# Editing a nanobody against a Listeria DUF4440 domain-containing protein

The target is a DUF4440 domain-containing protein from Listeria.

Target sequence: MELTKENFQKLDQIHLSFENRHSMKEIIAILSDSYIEITQNGVIKDFSYYKSLKDLGDNTLEIIDYDIKILDETKVLSYYRLKNTSENSYTMRSNIWILENGSWKLTFHQGTKIV

Starting nanobody, numbered sequentially along the chain: QVQLVESGGGVVQPGRSLRLSCAASGFLLKLYDVGWYRQAPGKQRELVASISMFGDTINYADSVKGRFTISRDNSKNTMYLQMNSLKPEDTAVYYCATLAFVLGGRIRAPHWGQGTQVTVSS

Modelled complex:
Amino acid sequence: MELTKENFQKLDQIHLSFENRHSMKEIIAILSDSYIEITQNGVIKDFSYYKSLKDLGDNTLEIIDYDIKILDETKVLSYYRLKNTSENSYTMRSNIWILENGSWKLTFHQGTKIV
Amino acid sequence: QVQLVESGGGVVQPGRSLRLSCAASGFLLKLYDVGWYRQAPGKQRELVASISMFGDTINYADSVKGRFTISRDNSKNTMYLQMNSLKPEDTAVYYCATLAFVLGGRIRAPHWGQGTQVTVSS
């Protein structure tokens, strides 16, 4: 897979799609075992928290502005504006993707509220 | 417990076709770049076909271009190799693998299947 913003936007769409957020199977499959998240409310969560979930709720999410920074051939930072169309609200998101055993895994996520 | 299982190998006459399948279990194949290797007796394994995670980049070895087609069906967690116009030189054990493309042009294969024999003879 080429390290392009188009390809990483497709990766980030995996955890944002309505279908995946209701089954969790593909979301759990893209998380690193070392995954750490800082939520938009400042709460820290990890892989084991998400492993126990049935779904992520009914929100409909849309990526608005998307870009990447290539850190090296196995590590990419993505950042984007996320619209929650269910609540008509916006957040900024940043992710670190790592190439781990042949697949790209999300190892870090941070959400930031837009005031 | 990642597992890849090839099927569809066999003995065929020159000029005939075979379709190889690679079924994945224990993981989602759609999250990987994937490919087919082959190993003829006394030869090193060679990558004969690859397809990227999102299907937008497909590569073939020169020896199989125009005759072989790699494809994937994510709903069945399976990839395929359609082999047309088979030649005796295509005789080999065929392996499916997950691929990792590293800068500098190197390709690693972290996961492998057990292989399926393809024999092309009169």
């Amino acid at each position: 897979m080429e390290l392009t913003k188009e390809n990483f936007q497709k990766l980030d769409q995996i955890h944002l799609s309505f279908e995946n957020r209701h089954s969790m199977k593909e979301i759990i499959a893209i998380l690193s075992d070392s995954y750490i998240e800082i939520t938009q409310n400042g709460v820290i969560k990890d892989f084991s928290y998400y492993k126990s979930l049935k779904d992520l709720g009914d929100n409909t999410l849309e990526i608005i502005d998307y870009d990447i920074k290539i850190l090296d051939e196995t590590k990419v930072l993505s950042y984007y504006r996320l619209k929650n169309t269910s609540e008509n609200s916006y957040t900024m998101r940043s992710n670190i993707w790592i190439l781990e055993n042949g697949s790209w895994k999300l190892t870090f996520h941070q959400g930031t509220k837009i005031v | 417990q990642v597992q890849l299982v090839e099927s569809g190998g066999g003995v065929v006459q020159p000029g005939r076709s075979l379709r190889l399948s690679c079924a994945a279990s224990g993981f989602l194949l759609k999250l990987y770049d994937v490919g087919w290797y082959r190993q003829a007796p006394g030869k090193q394994r060679e990558l004969v076909a690859s397809i990227s995670m999102f299907g937008d980049t497909i590569n073939y070895a020169d020896s199989v271009k125009g005759r072989f087609t790699i494809s994937r069906d994510n709903s069945k967690n399976t990839m395929y190799l359609q082999m047309n116009s088979l030649k005796p030189e295509d005789t080999a054990v065929y392996y499916c693998a997950t691929l990792a493309f590293v800068l500098g042009g190197r390709i690693r294969a972290p996961h492998w299947g057990q292989g399926t024999q393809v024999t092309v003879s009169s």

All structures and all effects of edits described here are computed predictions rather than measurements.

## Round 1: D33N

For the binder carrying D33N, predicted association is disfavored relative to the running best, here the starting design. In CDR1, D33 rests against target M1 and hydrogen-bonds to its backbone. Asparagine is similar in size but uncharged, and the variant cannot be placed reliably on the target. The carboxylate may be the better hydrogen-bond partner, and D33 stays.

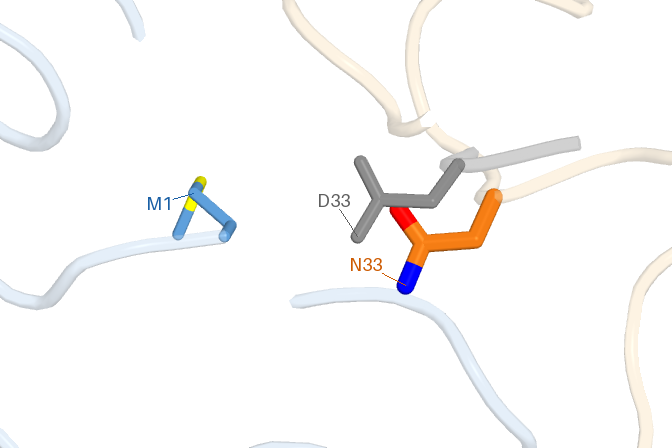
D33N beside target M1, with the old side chain in gray, the new one in orange and the target in blue. These views use one predicted model apiece and draw its polar contacts as dashes; some don't hold up in repeat predictions, and the text doesn't count them.

## Round 2: F101E

If F101E is applied, binding is expected to go down. F101, in CDR3, only grazes target M1 and L99, so lost contact alone hardly explains the result. The variant's position is uncertain, but a charge may be unwelcome beside these nonpolar side chains. F101 is kept.

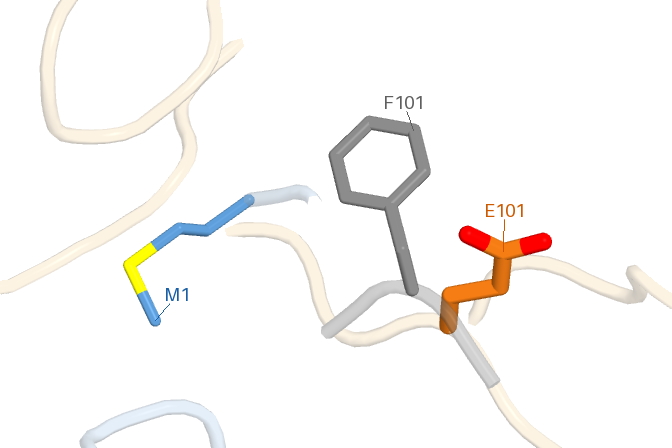
F101E with target M1.

## Round 3: L31I

In the prediction, L31I appears to compromise binding. The CDR1 leucine lies against A29 and I30 on a target helix, whereas the isoleucine variant has no dependable binding mode. Isoleucine is also hydrophobic but branches nearer the backbone, which suggests that shape matters here. L31 remains.

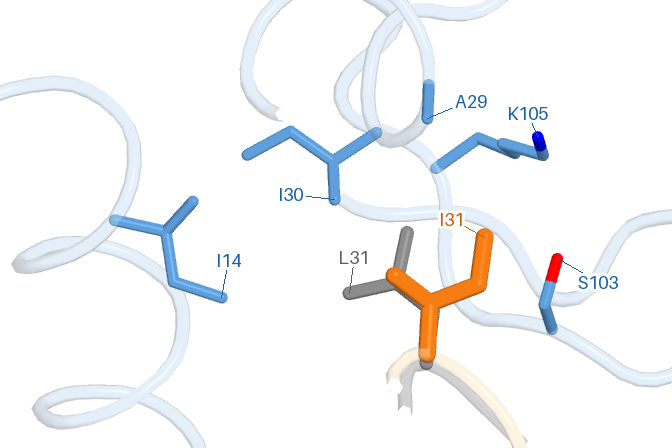
L31I among target I14, A29, I30, S103 and K105.

## Round 4: F54E

Following F54E, predicted affinity decreases relative to the running best. The CDR2 phenylalanine covers target M1 and the helical residues N7, K10 and L11. Glutamate could in principle pair with K10, but no trustworthy complex emerges. Losing the broad nonpolar ring probably outweighs any such attraction, and the edit is dropped.

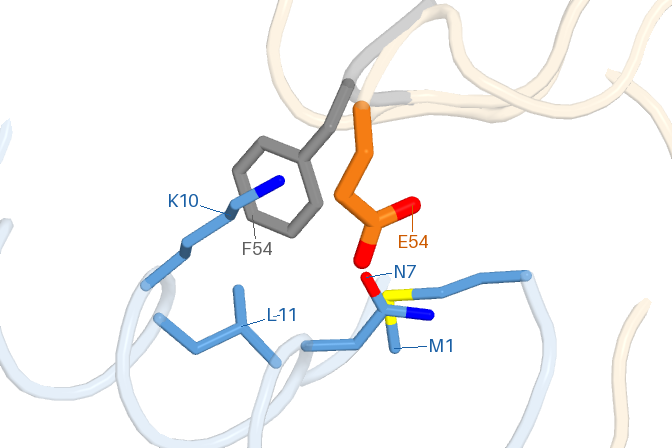
F54E laid onto the earlier design's pose, with target M1, N7, K10 and L11.

## Round 5: Y32L

The computed outcome of Y32L is a loss of binding. In CDR1, Y32 lies over target G102 and S103, where a loop meets a strand. Glycine leaves the backbone accessible, and a flat ring may fit there better than a branched leucine. The variant's contacts are unresolved, and Y32 stays.

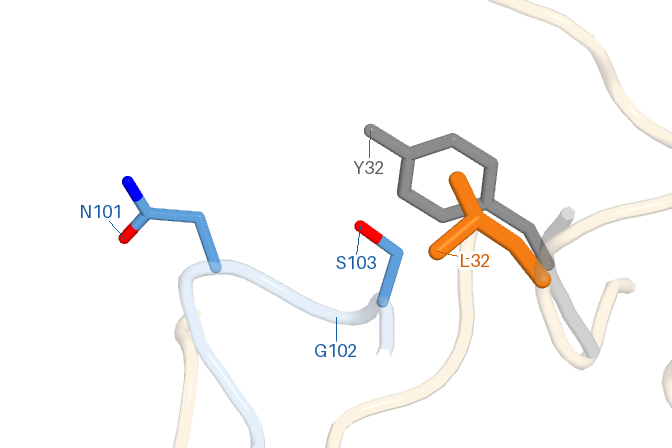
Y32L superimposed on the earlier pose, with target N101, G102 and S103.

## Round 6: F54Y

With F54Y, modelled association is less favorable than for the running best. Tyrosine preserves the ring that meets target M1, N7, K10 and L11, yet the binder's placement becomes doubtful. The added hydroxyl may lack room or a hydrogen-bond partner. Phenylalanine is retained.

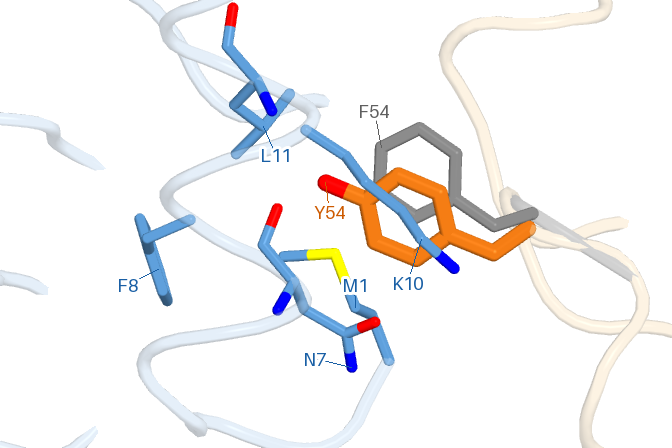
F54Y laid onto the earlier pose, with target M1, N7, F8, K10 and L11.

## Round 7: K30Y

If the binder takes K30Y, predicted binding falls. The CDR1 lysine lies against E26 on a target helix and forms a salt bridge with it. Tyrosine cannot supply the positive charge, a plausible cause of the loss, although the variant's geometry is too uncertain to interpret. K30 is kept.

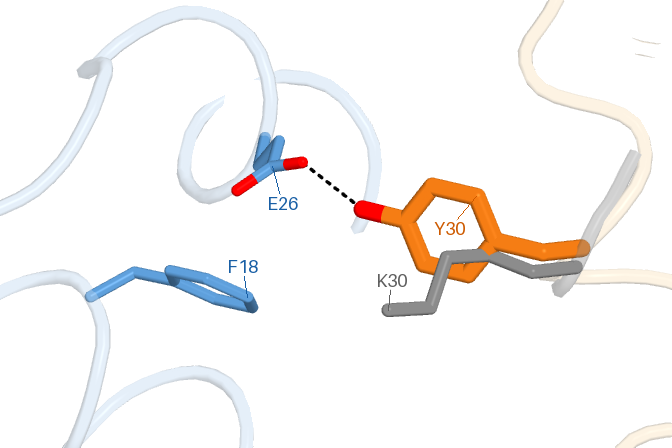
K30Y with target F18 and E26.

## Round 8: F54D

F54D appears to weaken computed binding. Aspartate is short and charged, a poor substitute for a ring touching the nonpolar side chains of target M1 and L11, and the variant finds no convincing position. As with glutamate, nearby target K10 seems insufficient to reward an acid here. The edit is set aside.

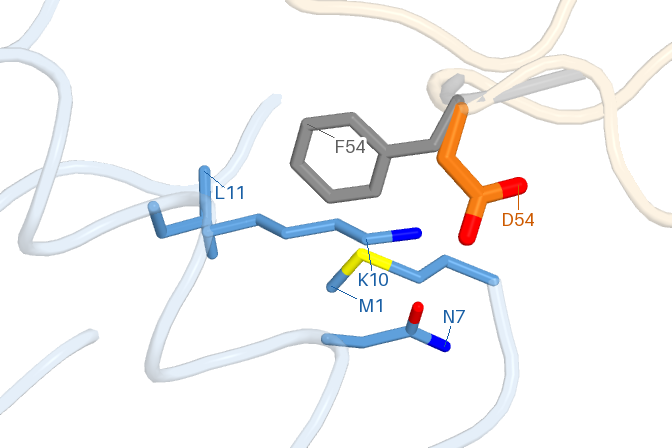
F54D superimposed on the earlier pose, with target M1, N7, K10 and L11.

## Round 9: L31D

Predicted affinity after L31D decreases against the running best. Aspartate branches at the same carbon as leucine, but would bring a charge to nonpolar target A29 and I30. Removing water from that charge is probably costly. The new complex is poorly defined, and the starting design remains the running best.

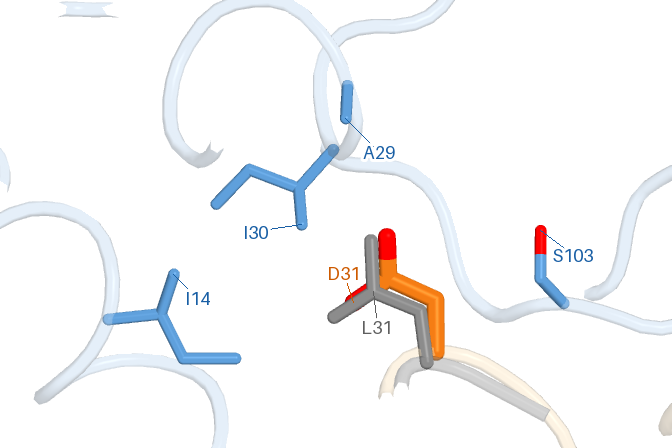
L31D laid onto the earlier pose, with target I14, A29, I30 and S103.

## Round 10: P110V

The predicted outcome of P110V is a gain in binding. Proline at this CDR3 position contacts N101 in a target loop. Valine keeps that contact and also reaches target G102, suggesting that its compact fork covers the loop better. Releasing proline's backbone constraint may also help. P110V is carried forward in the new running best.

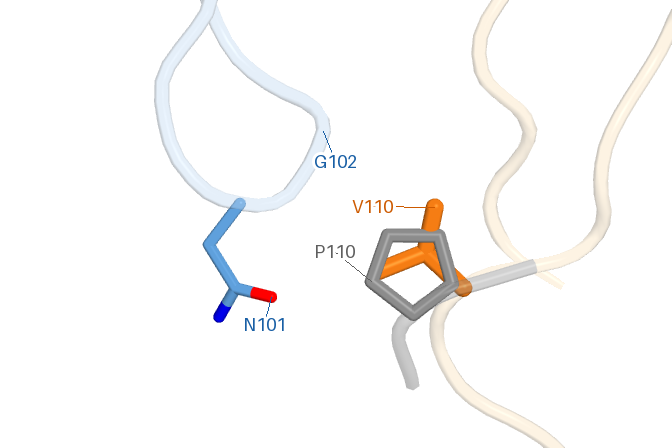
P110V with target N101 and G102.

## Round 11: Y32H

For the binder carrying Y32H, predicted association is strongly disfavored relative to the running best. Histidine offers a flat ring, but a smaller and more polar one, and the variant cannot be positioned with confidence. Flatness alone seems insufficient against target G102 and S103. Y32 remains.

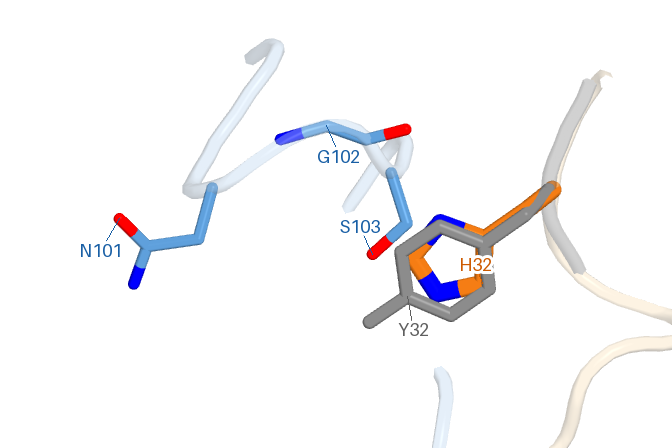
Y32H with target N101, G102 and S103.

## Round 12: F54W

If F54W is applied, binding is expected to fall steeply. Tryptophan is aromatic and largely nonpolar, but its double ring may be too bulky for the space between target M1 and the helix bearing N7, K10 and L11. No reliable structure confirms such crowding. The edit is discarded.

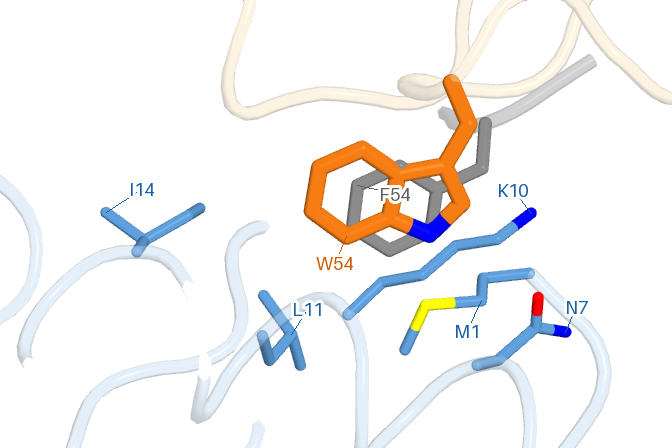
F54W among target M1, N7, K10, L11 and I14.

## Round 13: L31V

L31V appears to compromise modelled binding severely. Valine shares isoleucine's early branch and is shorter, so it may not reach target A29 and I30 as leucine does. Its actual contacts are uncertain, but hydrophobicity alone again seems inadequate. L31 stays.

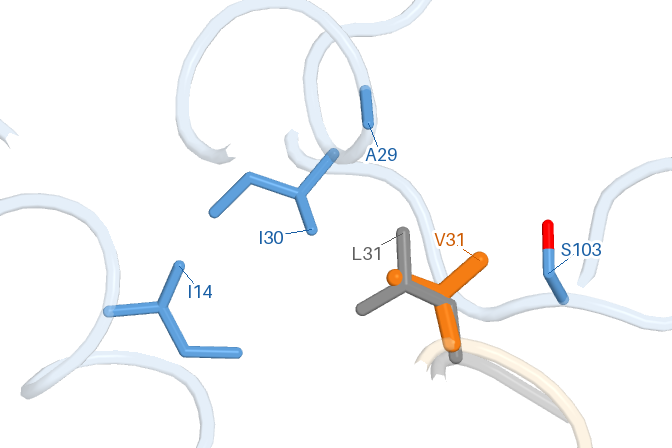
L31V with target I14, A29, I30 and S103.

## Round 14: V110L

Following V110L, computed affinity decreases relative to the running best. Leucine still touches target N101 but loses the G102 contact, despite being larger. Proline also lacks that contact, supporting the inference that valine's shape suits this loop. V110 is retained.

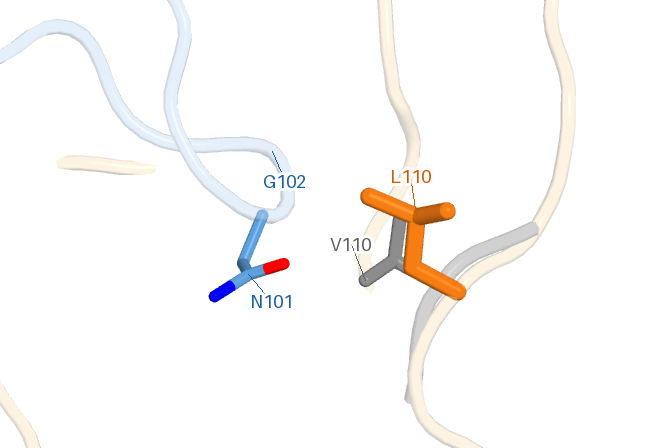
V110L with target N101 and G102.

## Round 15: Y32T

The outcome of Y32T is a large predicted loss of binding. Threonine keeps a hydroxyl but gives up the ring, and the binding mode becomes unclear. Such a short side chain probably cannot span target G102 and S103 as tyrosine does. The running best is unchanged.

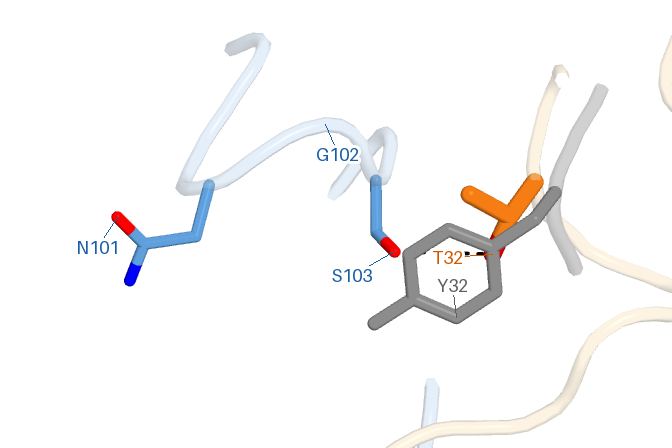
Y32T with target N101, G102 and S103.

## Round 16: F54Q

With F54Q, computed association is far less favorable than for the running best. Glutamine is neutral, yet like the acids it yields no credible arrangement. Negative charge is therefore unlikely to be the whole problem: the patch around target M1 and L11 seems to prefer a nonpolar ring of phenylalanine's size. F54 stays.

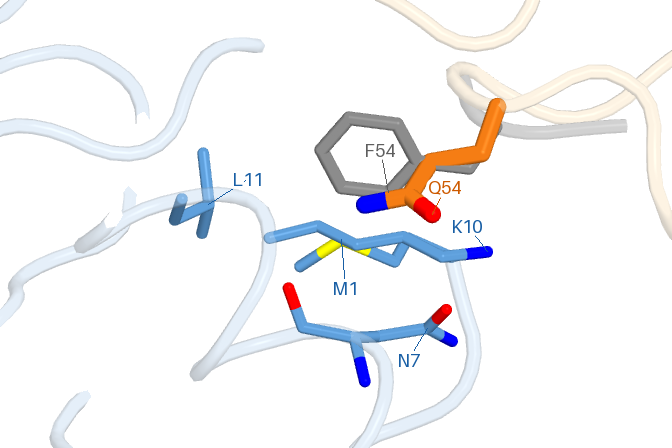
F54Q superimposed on the earlier pose, with target M1, N7, K10 and L11.

## Round 17: Y32K

If Y32K is introduced, predicted binding drops sharply. A flexible, charged chain replaces the tyrosine beside target G102 and S103, neither of which offers an opposite charge. The variant's placement is unreliable, but the result again fits a need for a broad ring. Y32 is kept.

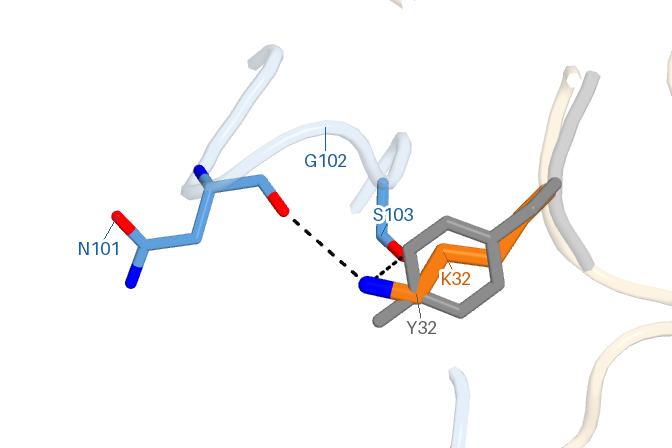
Y32K with target N101, G102 and S103.

## Round 18: V102L

V102L appears to boost predicted binding greatly. The CDR3 valine only brushes E73 in a target loop, whereas leucine, one carbon longer, settles against it. Binder R106 also gains a salt bridge with E73. Leucine may fit along the glutamate's nonpolar stem and help position CDR3 for that pairing, though the two contributions cannot be separated. V102L joins P110V in the running best.

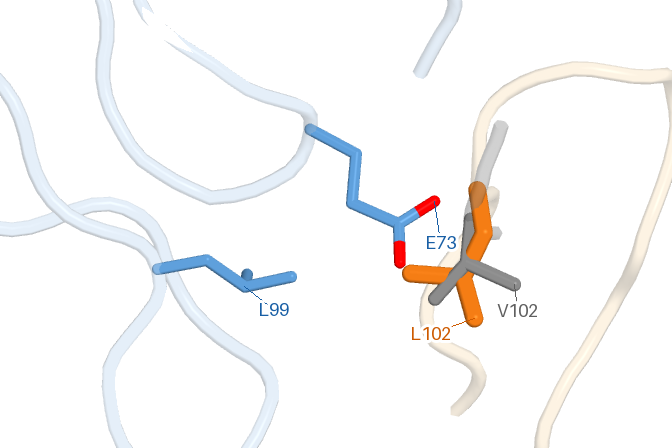
V102L with target E73 and L99.

## Round 19: L31A

Following L31A, predicted affinity decreases relative to the running best. Alanine gives up the contacts with target A29 and I30, while its backbone forms a hydrogen bond to target S103. That bond apparently does not repay the lost hydrophobic packing, and L31 remains.

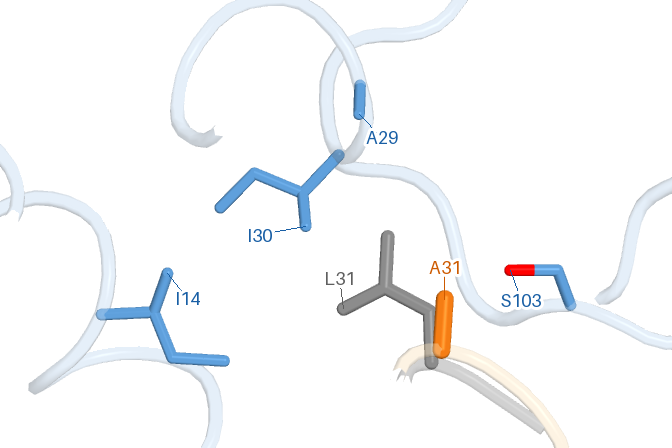
L31A with target I14, A29, I30 and S103.

## The design carrying P110V and V102L

The highest-ranked variant in the series combines P110V and V102L. It is predicted to bind far better than the start, with moderate confidence in its modelled interface.

Final sequence: QVQLVESGGGVVQPGRSLRLSCAASGFLLKLYDVGWYRQAPGKQRELVASISMFGDTINYADSVKGRFTISRDNSKNTMYLQMNSLKPEDTAVYYCATLAFLLGGRIRAVHWGQGTQVTVSS

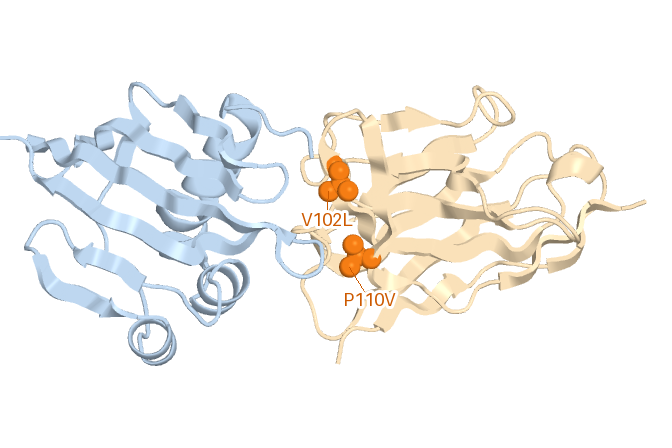
The whole final complex, with the target in pale blue, the binder in pale orange and the side chains changed by P110V and V102L as orange spheres.

## What this target wants from a binder

In CDR1 and CDR2, the predictions favor closely matched shapes: leucine at 31 against target A29 and I30, tyrosine at 32 over target G102 and S103, and phenylalanine at 54 against target M1, N7, K10 and L11. They also favor lysine at 30 for target E26 and aspartate at 33 for the backbone of target M1, although each is compared with only one alternative. Binder L28, M53 and D56 meet target E26, L11 and K10, respectively, in the final model, but their importance is untested.

In CDR3, the predictions favor phenylalanine at 101 beside target M1, a compact valine at 110 against target N101 and G102, and leucine at 102, which joins binder L103 and R106 around target E73.

The predictions disfavor acids at 31, 54 and 101, shorter or earlier-branching side chains at 31, smaller rings or nonaromatic residues at 32, and added bulk or polarity at 54. Even conservative edits depend on the site: exchanging valine for leucine greatly improves predicted binding at 102 and weakens it at 110.